Side-chain changes in a nanobody directed at an MmcQ/YjbR family protein

Target, an MmcQ/YjbR family DNA-binding protein from Erysipelothrix: MKPEKIKQVCLQNKGTVYDFKEEWNAERALVGGKMYLMMGTNKEGDPIVTVKAEPSEGARYREMYPGIITEGYYMNKVHWISIRMDKEVDETLIETLINESYELIFKSLTKKMQTEIK

Starting binder, a nanobody (VHH) of 118 residues: EVQLVESGGGLVQPGGSLRLSCAASGYSVSNLINGWYRQAPGKGREFVAAIFIGGATKYADSVKGRFTISRDNSKNTVYLQMNSLRAEDTAVYYCAAEDVLVSGKTYWGQGTQVTVSS

Predicted structure:
Amino acid sequence: MKPEKIKQVCLQNKGTVYDFKEEWNAERALVGGKMYLMMGTNKEGDPIVTVKAEPSEGARYREMYPGIITEGYYMNKVHWISIRMDKEVDETLIETLINESYELIFKSLTKKMQTEIK
Amino acid sequence: EVQLVESGGGLVQPGGSLRLSCAASGYSVSNLINGWYRQAPGKGREFVAAIFIGGATKYADSVKGRFTISRDNSKNTVYLQMNSLRAEDTAVYYCAAEDVLVSGKTYWGQGTQVTVSS
């Protein structure tokens, strides 16, 4: 999936702010001020997208897609996964993972903030 | 209340070394993105280094290979080891903590002066 498509998927999630964090050389998607996606590179320079996942689902995806889906490079390794963007990955799966990350972070917002966004 | 207190600055000769410390309170350094920034007289604040929740690090190109960011969770402290110091490294160094998961806020220390001169 191309980087501009990832941005478009993120922007379809209501309340998303999409920015570039110059200091990290990374793009981010946030909702209610909380990050649900980080797009950048790992230590080796490989392009990755890092998103939040339920721990059991994250573990399942890592087992199904070894070398493609790994522990979250930047974030808590139990709750976050990284997807290699230089590998063949079904675009529908990537969209699902982005949208699931959005929902996990959205649910962590206060009820007031959830109401104001949706 | 989140507080960050820098220490370890001082006067050092070119080629010398210093280690800066950032003692954190009100949060665990393992839960936020911790960083170092610096500001030389008459210039804007520039990024130096960051350590992410998962332990990954990023460095500005100007310090890569010479500076190392680290953290000690047991002391709730973030460090910046500065080696091979140059006159251009002269600045006030600020530690920062970015809460991308809860508040969305960035917290700053008051700064510590590093002066590199012969």

The site combined helical target residues (E23, W24, I105), strand residues (K21, R28, K34, M35, M38, K52, W80) and loop residues (G33, Y73 to K77, H79). Numbering is sequential along each chain and follows no antibody scheme. All structures and outcomes described here were computed, and none was measured in a laboratory.

In the starting model, binder I33 in CDR1 and F52 and K58 in CDR2 gathered around target W24, while framework residues Y37 and F47 rested against target E23. The backbone of binder I53 and G54 hydrogen-bonded to that of target Y74. From CDR3, E98 formed salt bridges with target K21 and R28, V100 paired its backbone with target M35, and L101 lay against target M75 and W80. Each step was compared with the reference, meaning the best design up to that point. All changes were made in the binder.

1. G54→D in CDR2 and V102→W in CDR3 were together predicted to stabilize the complex. The aspartate kept the backbone pairing with target Y74, added a further hydrogen bond to that backbone, and formed a salt bridge with target K77. Position 102 only grazed target K34 before and after, while binder E98 lost its contacts with target W24 and R28. Placing a carboxylate beside a lysine was the likeliest source of the gain, although neither change was tested alone. Both entered the reference.

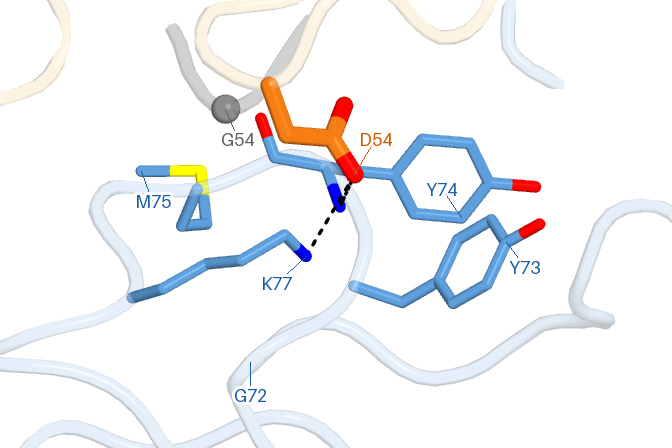
G54→D with target Y74, M75 and K77, showing the old side chain in gray, the new one in orange and target residues in blue. In every panel, a dashed line is a polar contact in that particular model; the text goes by what most predictions agree on, which may be fewer bonds.

2. S103→Y, in CDR3, was predicted to be harmful. Neither serine nor tyrosine made a lasting contact with the target, so the contacts did not explain the loss. The reference kept its serine.

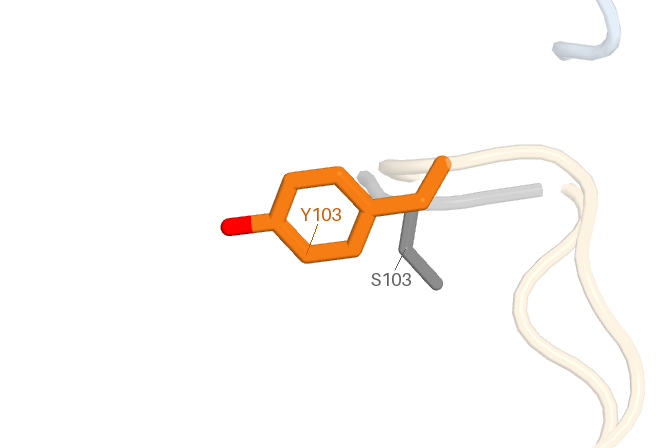
S103→Y, with no target residue near enough to be drawn.

3. Combining A56→V in CDR2 with S103→Y was predicted to destabilize the complex. Valine reached target Y73 as well as the Y74 that alanine had touched, the new tyrosine brushed target G32, G33 and K34, and binder E98 and V100 gained contact with target W24. Broader contact thus did not make a better design. Since S103→Y had been unfavorable alone, the valine could not be blamed with confidence. Neither change was retained.

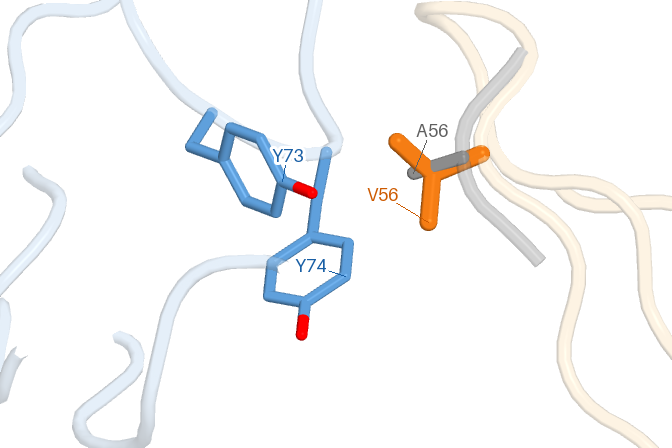
A56→V beside target Y73 and Y74.

4. For D54→E with L101→M, the predicted effect was harmful, and the reference stood. Glutamate lay along target Y73, Y74, M75 and K77 and still hydrogen-bonded to the Y74 backbone, but the backbone pairing and the K77 salt bridge were gone. Methionine preserved the leucine's contacts with target M75 and W80 and added a backbone hydrogen bond to target K34. The losses at position 54 suggested that the length of the acid mattered as well as its charge, though the methionine may have contributed.

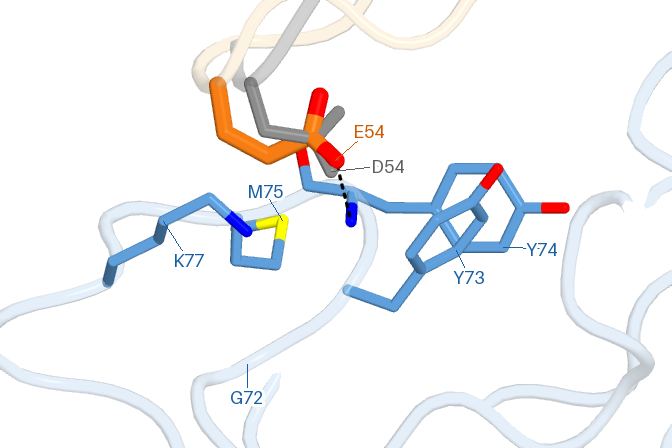
D54→E with target Y73, Y74, M75 and K77.

5. F52→G and D54→S, both in CDR2, were predicted to destabilize the complex severely. The variant could not be placed reliably on the target, leaving only the old contacts to interpret. Binder F52 had lain against target W24, M38 and Y74, and glycine offered no side chain for that hydrophobic surface. Serine, being neutral, could not replace the salt bridge to target K77. Either loss might have been responsible, and the pair was discarded.

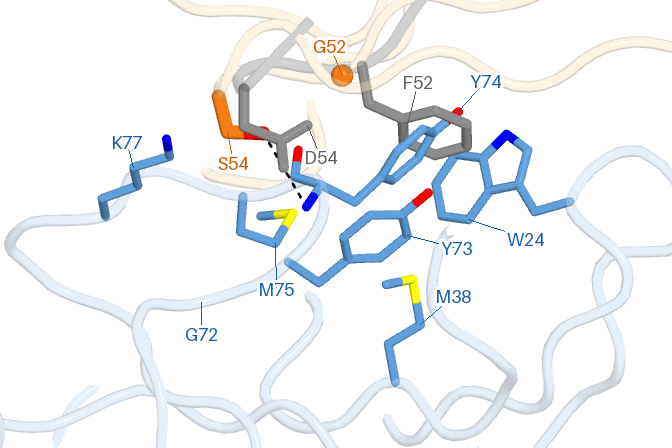
F52→G and D54→S with target W24, M38, Y74 and K77.

6. I53→V with W102→Y was predicted to be helpful. Valine retained the isoleucine's backbone hydrogen bond to target Y74 and its contact with M75, and also touched N76. Where tryptophan had only skimmed target K34, the tyrosine residue made a backbone hydrogen bond to it. Somewhat smaller side chains may have let both loops settle more closely, but their contributions could not be separated. The reference now carried V53, D54 and Y102.

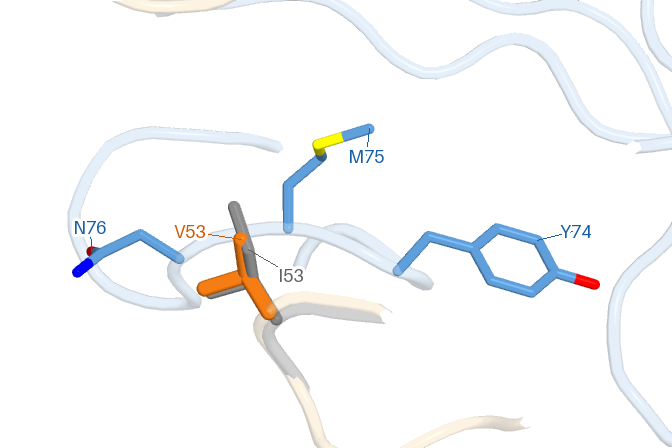
I53→V next to target Y74, M75 and N76.

7. D54→F, together with G104→R in CDR3, was predicted to be very harmful and was not adopted. No dependable bound arrangement emerged. Phenylalanine could supply neither the side-chain hydrogen bonding of aspartate nor its charge pairing with target K77. Arginine replaced a glycine that had just reached target G33, putting bulk and positive charge near target K34. Both were plausible causes.

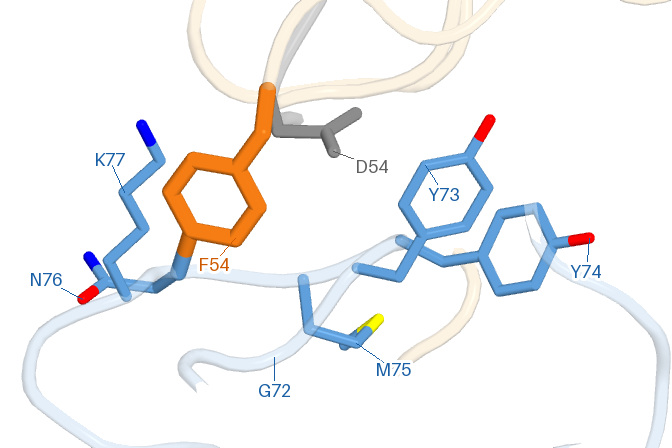
D54→F with the target segment from G72 to K77.

8. Strong destabilization was predicted for D54→M with V100→T, and the reference was unchanged. The position of the binder was again uncertain. Methionine removed the charge facing target K77, while threonine, though shaped like valine, introduced a hydroxyl where V100 had lain against target W24 and M35. Every replacement of D54 had fared poorly, which was consistent with a preference for aspartate, but each had been accompanied by another change.

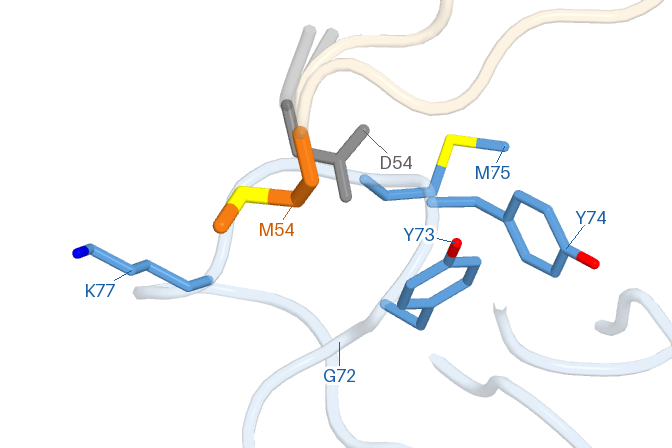
D54→M with target Y73, Y74, M75 and K77.

9. L101→E, made alone in CDR3, was predicted to stabilize the complex. Leucine had offered only nonpolar contact with target M75 and W80. Glutamate gave up M75 but stayed against W80, hydrogen-bonded to it, and formed a salt bridge with target K52. A spot that had looked hydrophobic apparently suited a side chain with methylene groups to lie on the tryptophan and a carboxylate to meet the indole NH and the lysine. E101 joined the reference.

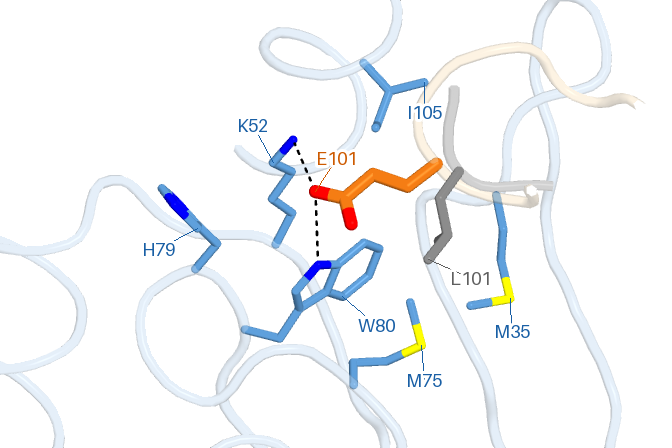
L101→E among target M35, K52, M75, H79 and W80.

10. F52→V with S103→E was predicted to be highly harmful, and neither change was kept. The model gave no trustworthy placement. In the reference, binder F52 contacted target W24 and Y74, whereas S103 scarcely met target K34. Valine was hydrophobic but probably too short to stand in for a ring against these aromatic residues. Position 103 had already been sensitive to replacement, however, so the glutamate could not be excused.

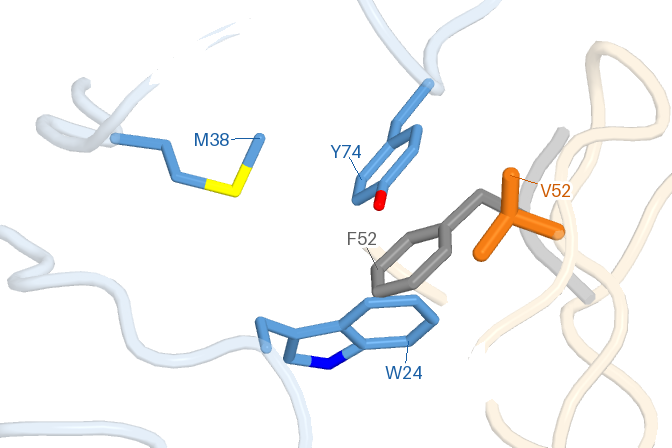
F52→V with target W24, M38 and Y74.

11. The changes E101→Q and G104→L were predicted to destabilize the complex greatly and were dropped. Glutamine rested on target M75, without the salt bridge to target K52 or the hydrogen bond to W80. Leucine pressed against target G33, which glycine had only brushed, and binder Y102 lost its backbone hydrogen bond to target K34. Because glutamine is close to glutamate in size, the lost contacts pointed to a role for the charge, although crowding at position 104 could also have displaced the loop.

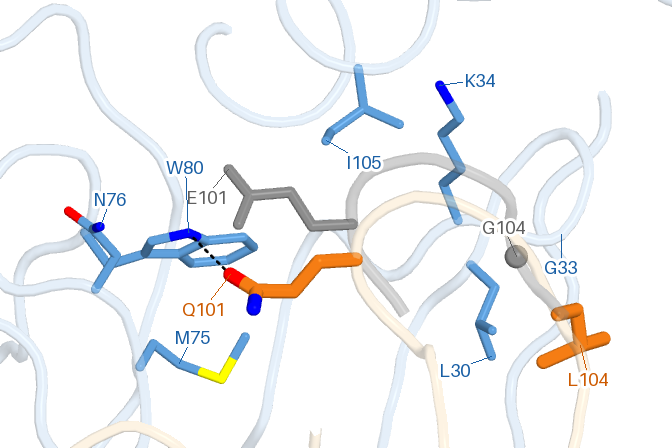
E101→Q and G104→L with target G33, K34, M75 and W80.

12. A large harmful effect was predicted for Y102→F with G104→Y, so the reference remained in place. Position 102 lost its bond to target K34 and made only slight contact with H79, while the new tyrosine at 104 lay on K34. Binder V100 left target M35, backbone pairing included, for M75. Binder E101 gained contact with target H79, and V53 lost target N76. The pattern suggested that CDR3 had shifted as a whole, perhaps to make room for a ring in place of glycine.

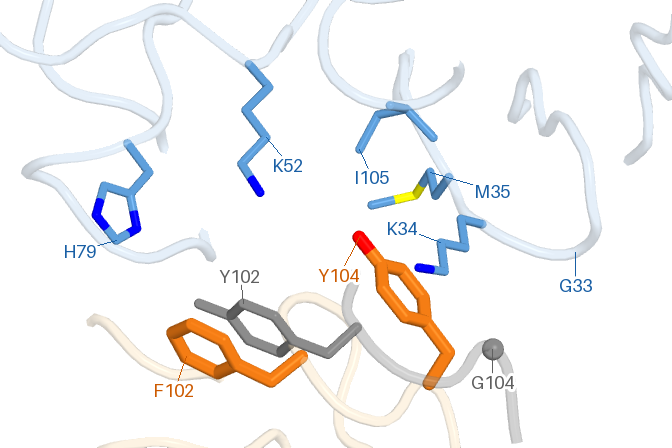
Y102→F and G104→Y with target G33, K34, M35 and H79.

13. V100→P with G104→D was predicted to destabilize the complex markedly. Proline, which lacks a backbone NH, did not keep the valine's hydrogen bond to target M35, and it exchanged contact with W24 and M35 for M75. The aspartate found no consistent partner. Binder Y102 lay against target K34 without its hydrogen bond, and V53 again lost target N76. Disrupted backbone pairing was a reasonable explanation, though removal of the glycine may also have counted. Both changes were set aside.

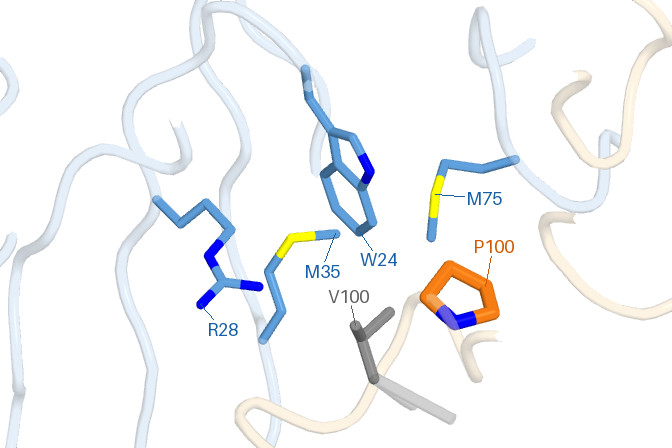
V100→P with target W24, R28, M35 and M75.

14. On its own, I33→D in CDR1 was predicted to be severely harmful. Isoleucine had lain against target W24, and with aspartate no reliable complex was obtained. A short, charged side chain probably both removed nonpolar contact and was costly to bury beside the indole ring. The reference kept I33, whose modest footprint had understated its apparent importance.

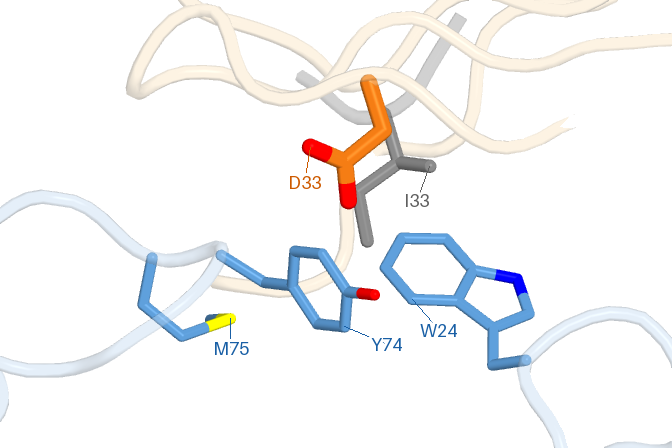
I33→D with target W24, Y74 and M75.

15. F52→I and V53→D were jointly predicted to be strongly destabilizing and were rejected. The binding geometry could not be determined with confidence. Isoleucine lacked the flat face that binder F52 had presented to target W24 and Y74, and aspartate put a charge where valine had touched target M75 and N76. Glycine, valine and isoleucine at binder position 52 had all accompanied large losses, suggesting a need for the ring, though none was tested alone.

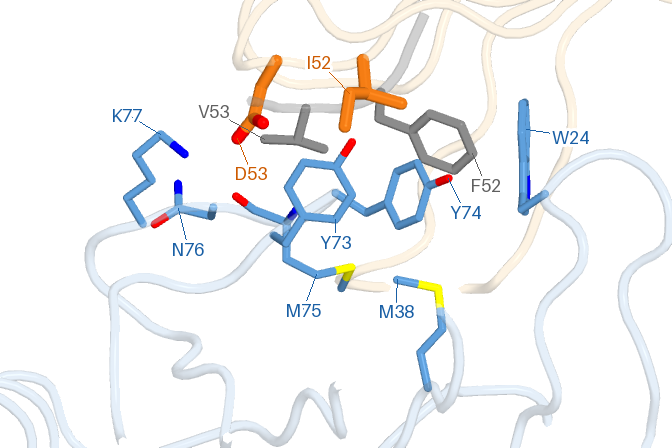
F52→I and V53→D with target W24, Y74, M75 and N76.

16. S103→A was predicted to be very harmful, and serine was retained. Both residues made only marginal contact with target K34, so the interface offered no explanation. The serine hydroxyl might have helped to shape CDR3, which would also fit the results with tyrosine and glutamate, but this remained conjecture.

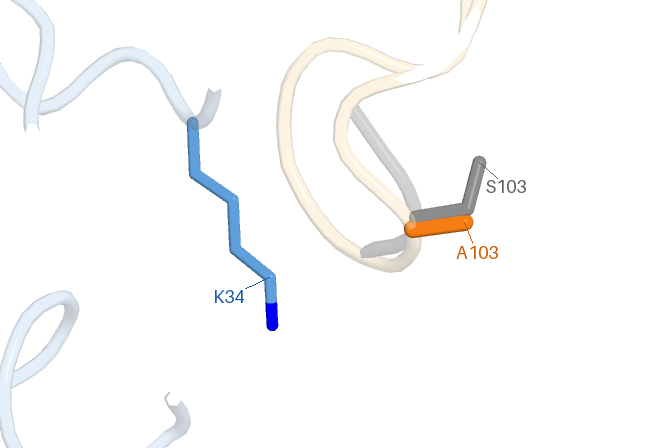
S103→A beside target K34.

17. With Y102→R and G104→I, the complex was predicted to be much less stable, and neither change was carried forward. Arginine maintained the backbone hydrogen bond to target K34, isoleucine made firmer contact with target G33 than glycine had, and binder V100 gained target M75. These contacts did not account for the loss. Positive charge near the lysine was one possible cause. Another was that the loop needed the small size or backbone freedom of glycine at 104.

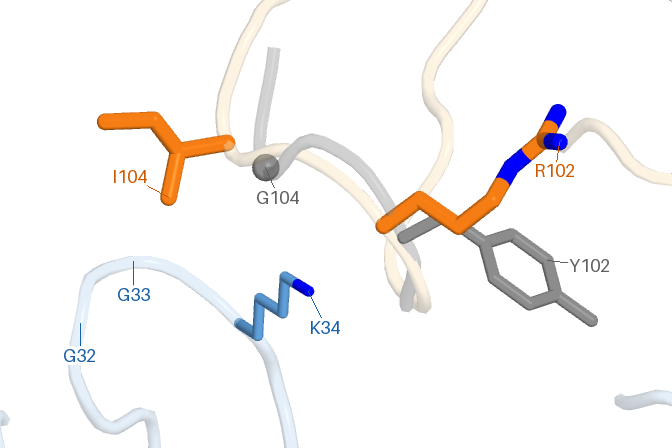
Y102→R and G104→I with target G32, G33 and K34.

18. Y102→D was predicted to destabilize the complex substantially, and the tyrosine stayed. The backbone hydrogen bond to target K34 persisted, so the contacts again left the result unexplained. This isolated change indicated that the side chain mattered even where the visible bond involved the backbone, and that an acid near a lysine was not automatically favorable.

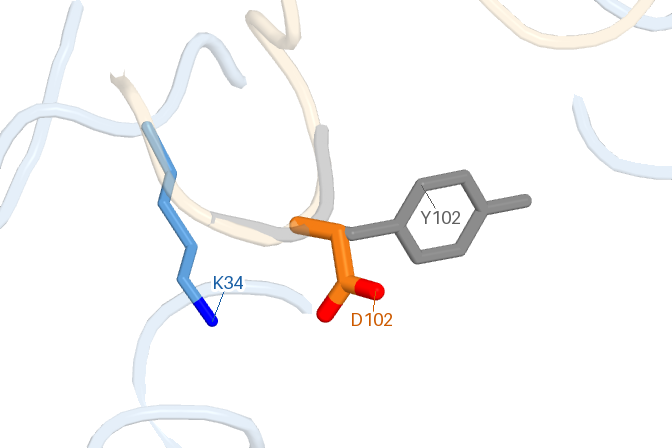
Y102→D beside target K34.

The best design overall was the reference established in step 9, which differed from the start by I53→V, G54→D, L101→E and V102→Y. It was predicted to form a far more stable complex than the starting nanobody, and its interface was modelled with confidence.

Final sequence: EVQLVESGGGLVQPGGSLRLSCAASGYSVSNLINGWYRQAPGKGREFVAAIFVDGATKYADSVKGRFTISRDNSKNTVYLQMNSLRAEDTAVYYCAAEDVEYSGKTYWGQGTQVTVSS

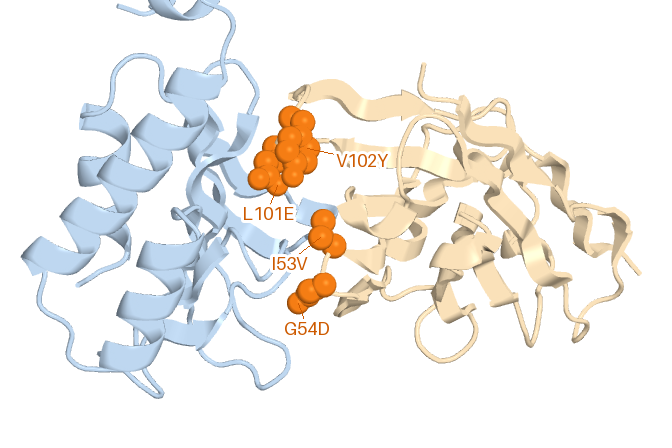
The whole final complex, with the target in pale blue, the binder in pale orange and the side chains that differ from the start as orange spheres.

Taken together, the predictions favored a nonpolar center around target W24 and Y74, supplied by an aliphatic I33, an aromatic F52 and a compact V100 in the binder. They also favored backbone hydrogen bonds from binder V53 to target Y74 and from V100 to target M35. Around these, well-placed acids met target lysines: a short aspartate at binder position 54 for K77, and a longer glutamate at 101 for K52 and the nearby W80. Binder F47, K58 and E98 also contacted the target but were never varied.

In CDR3, the predictions further favored tyrosine at 102, serine at 103 and glycine at 104, despite their sparse contacts. They disfavored charge at binder positions 33 and 102, loss of the ring at 52, replacement of either D54 or E101, threonine or proline at 100, and added bulk at 104. The preferences at 33, 101, 102 and 103 had support from single changes, whereas the others were inferred from paired changes and were less certain.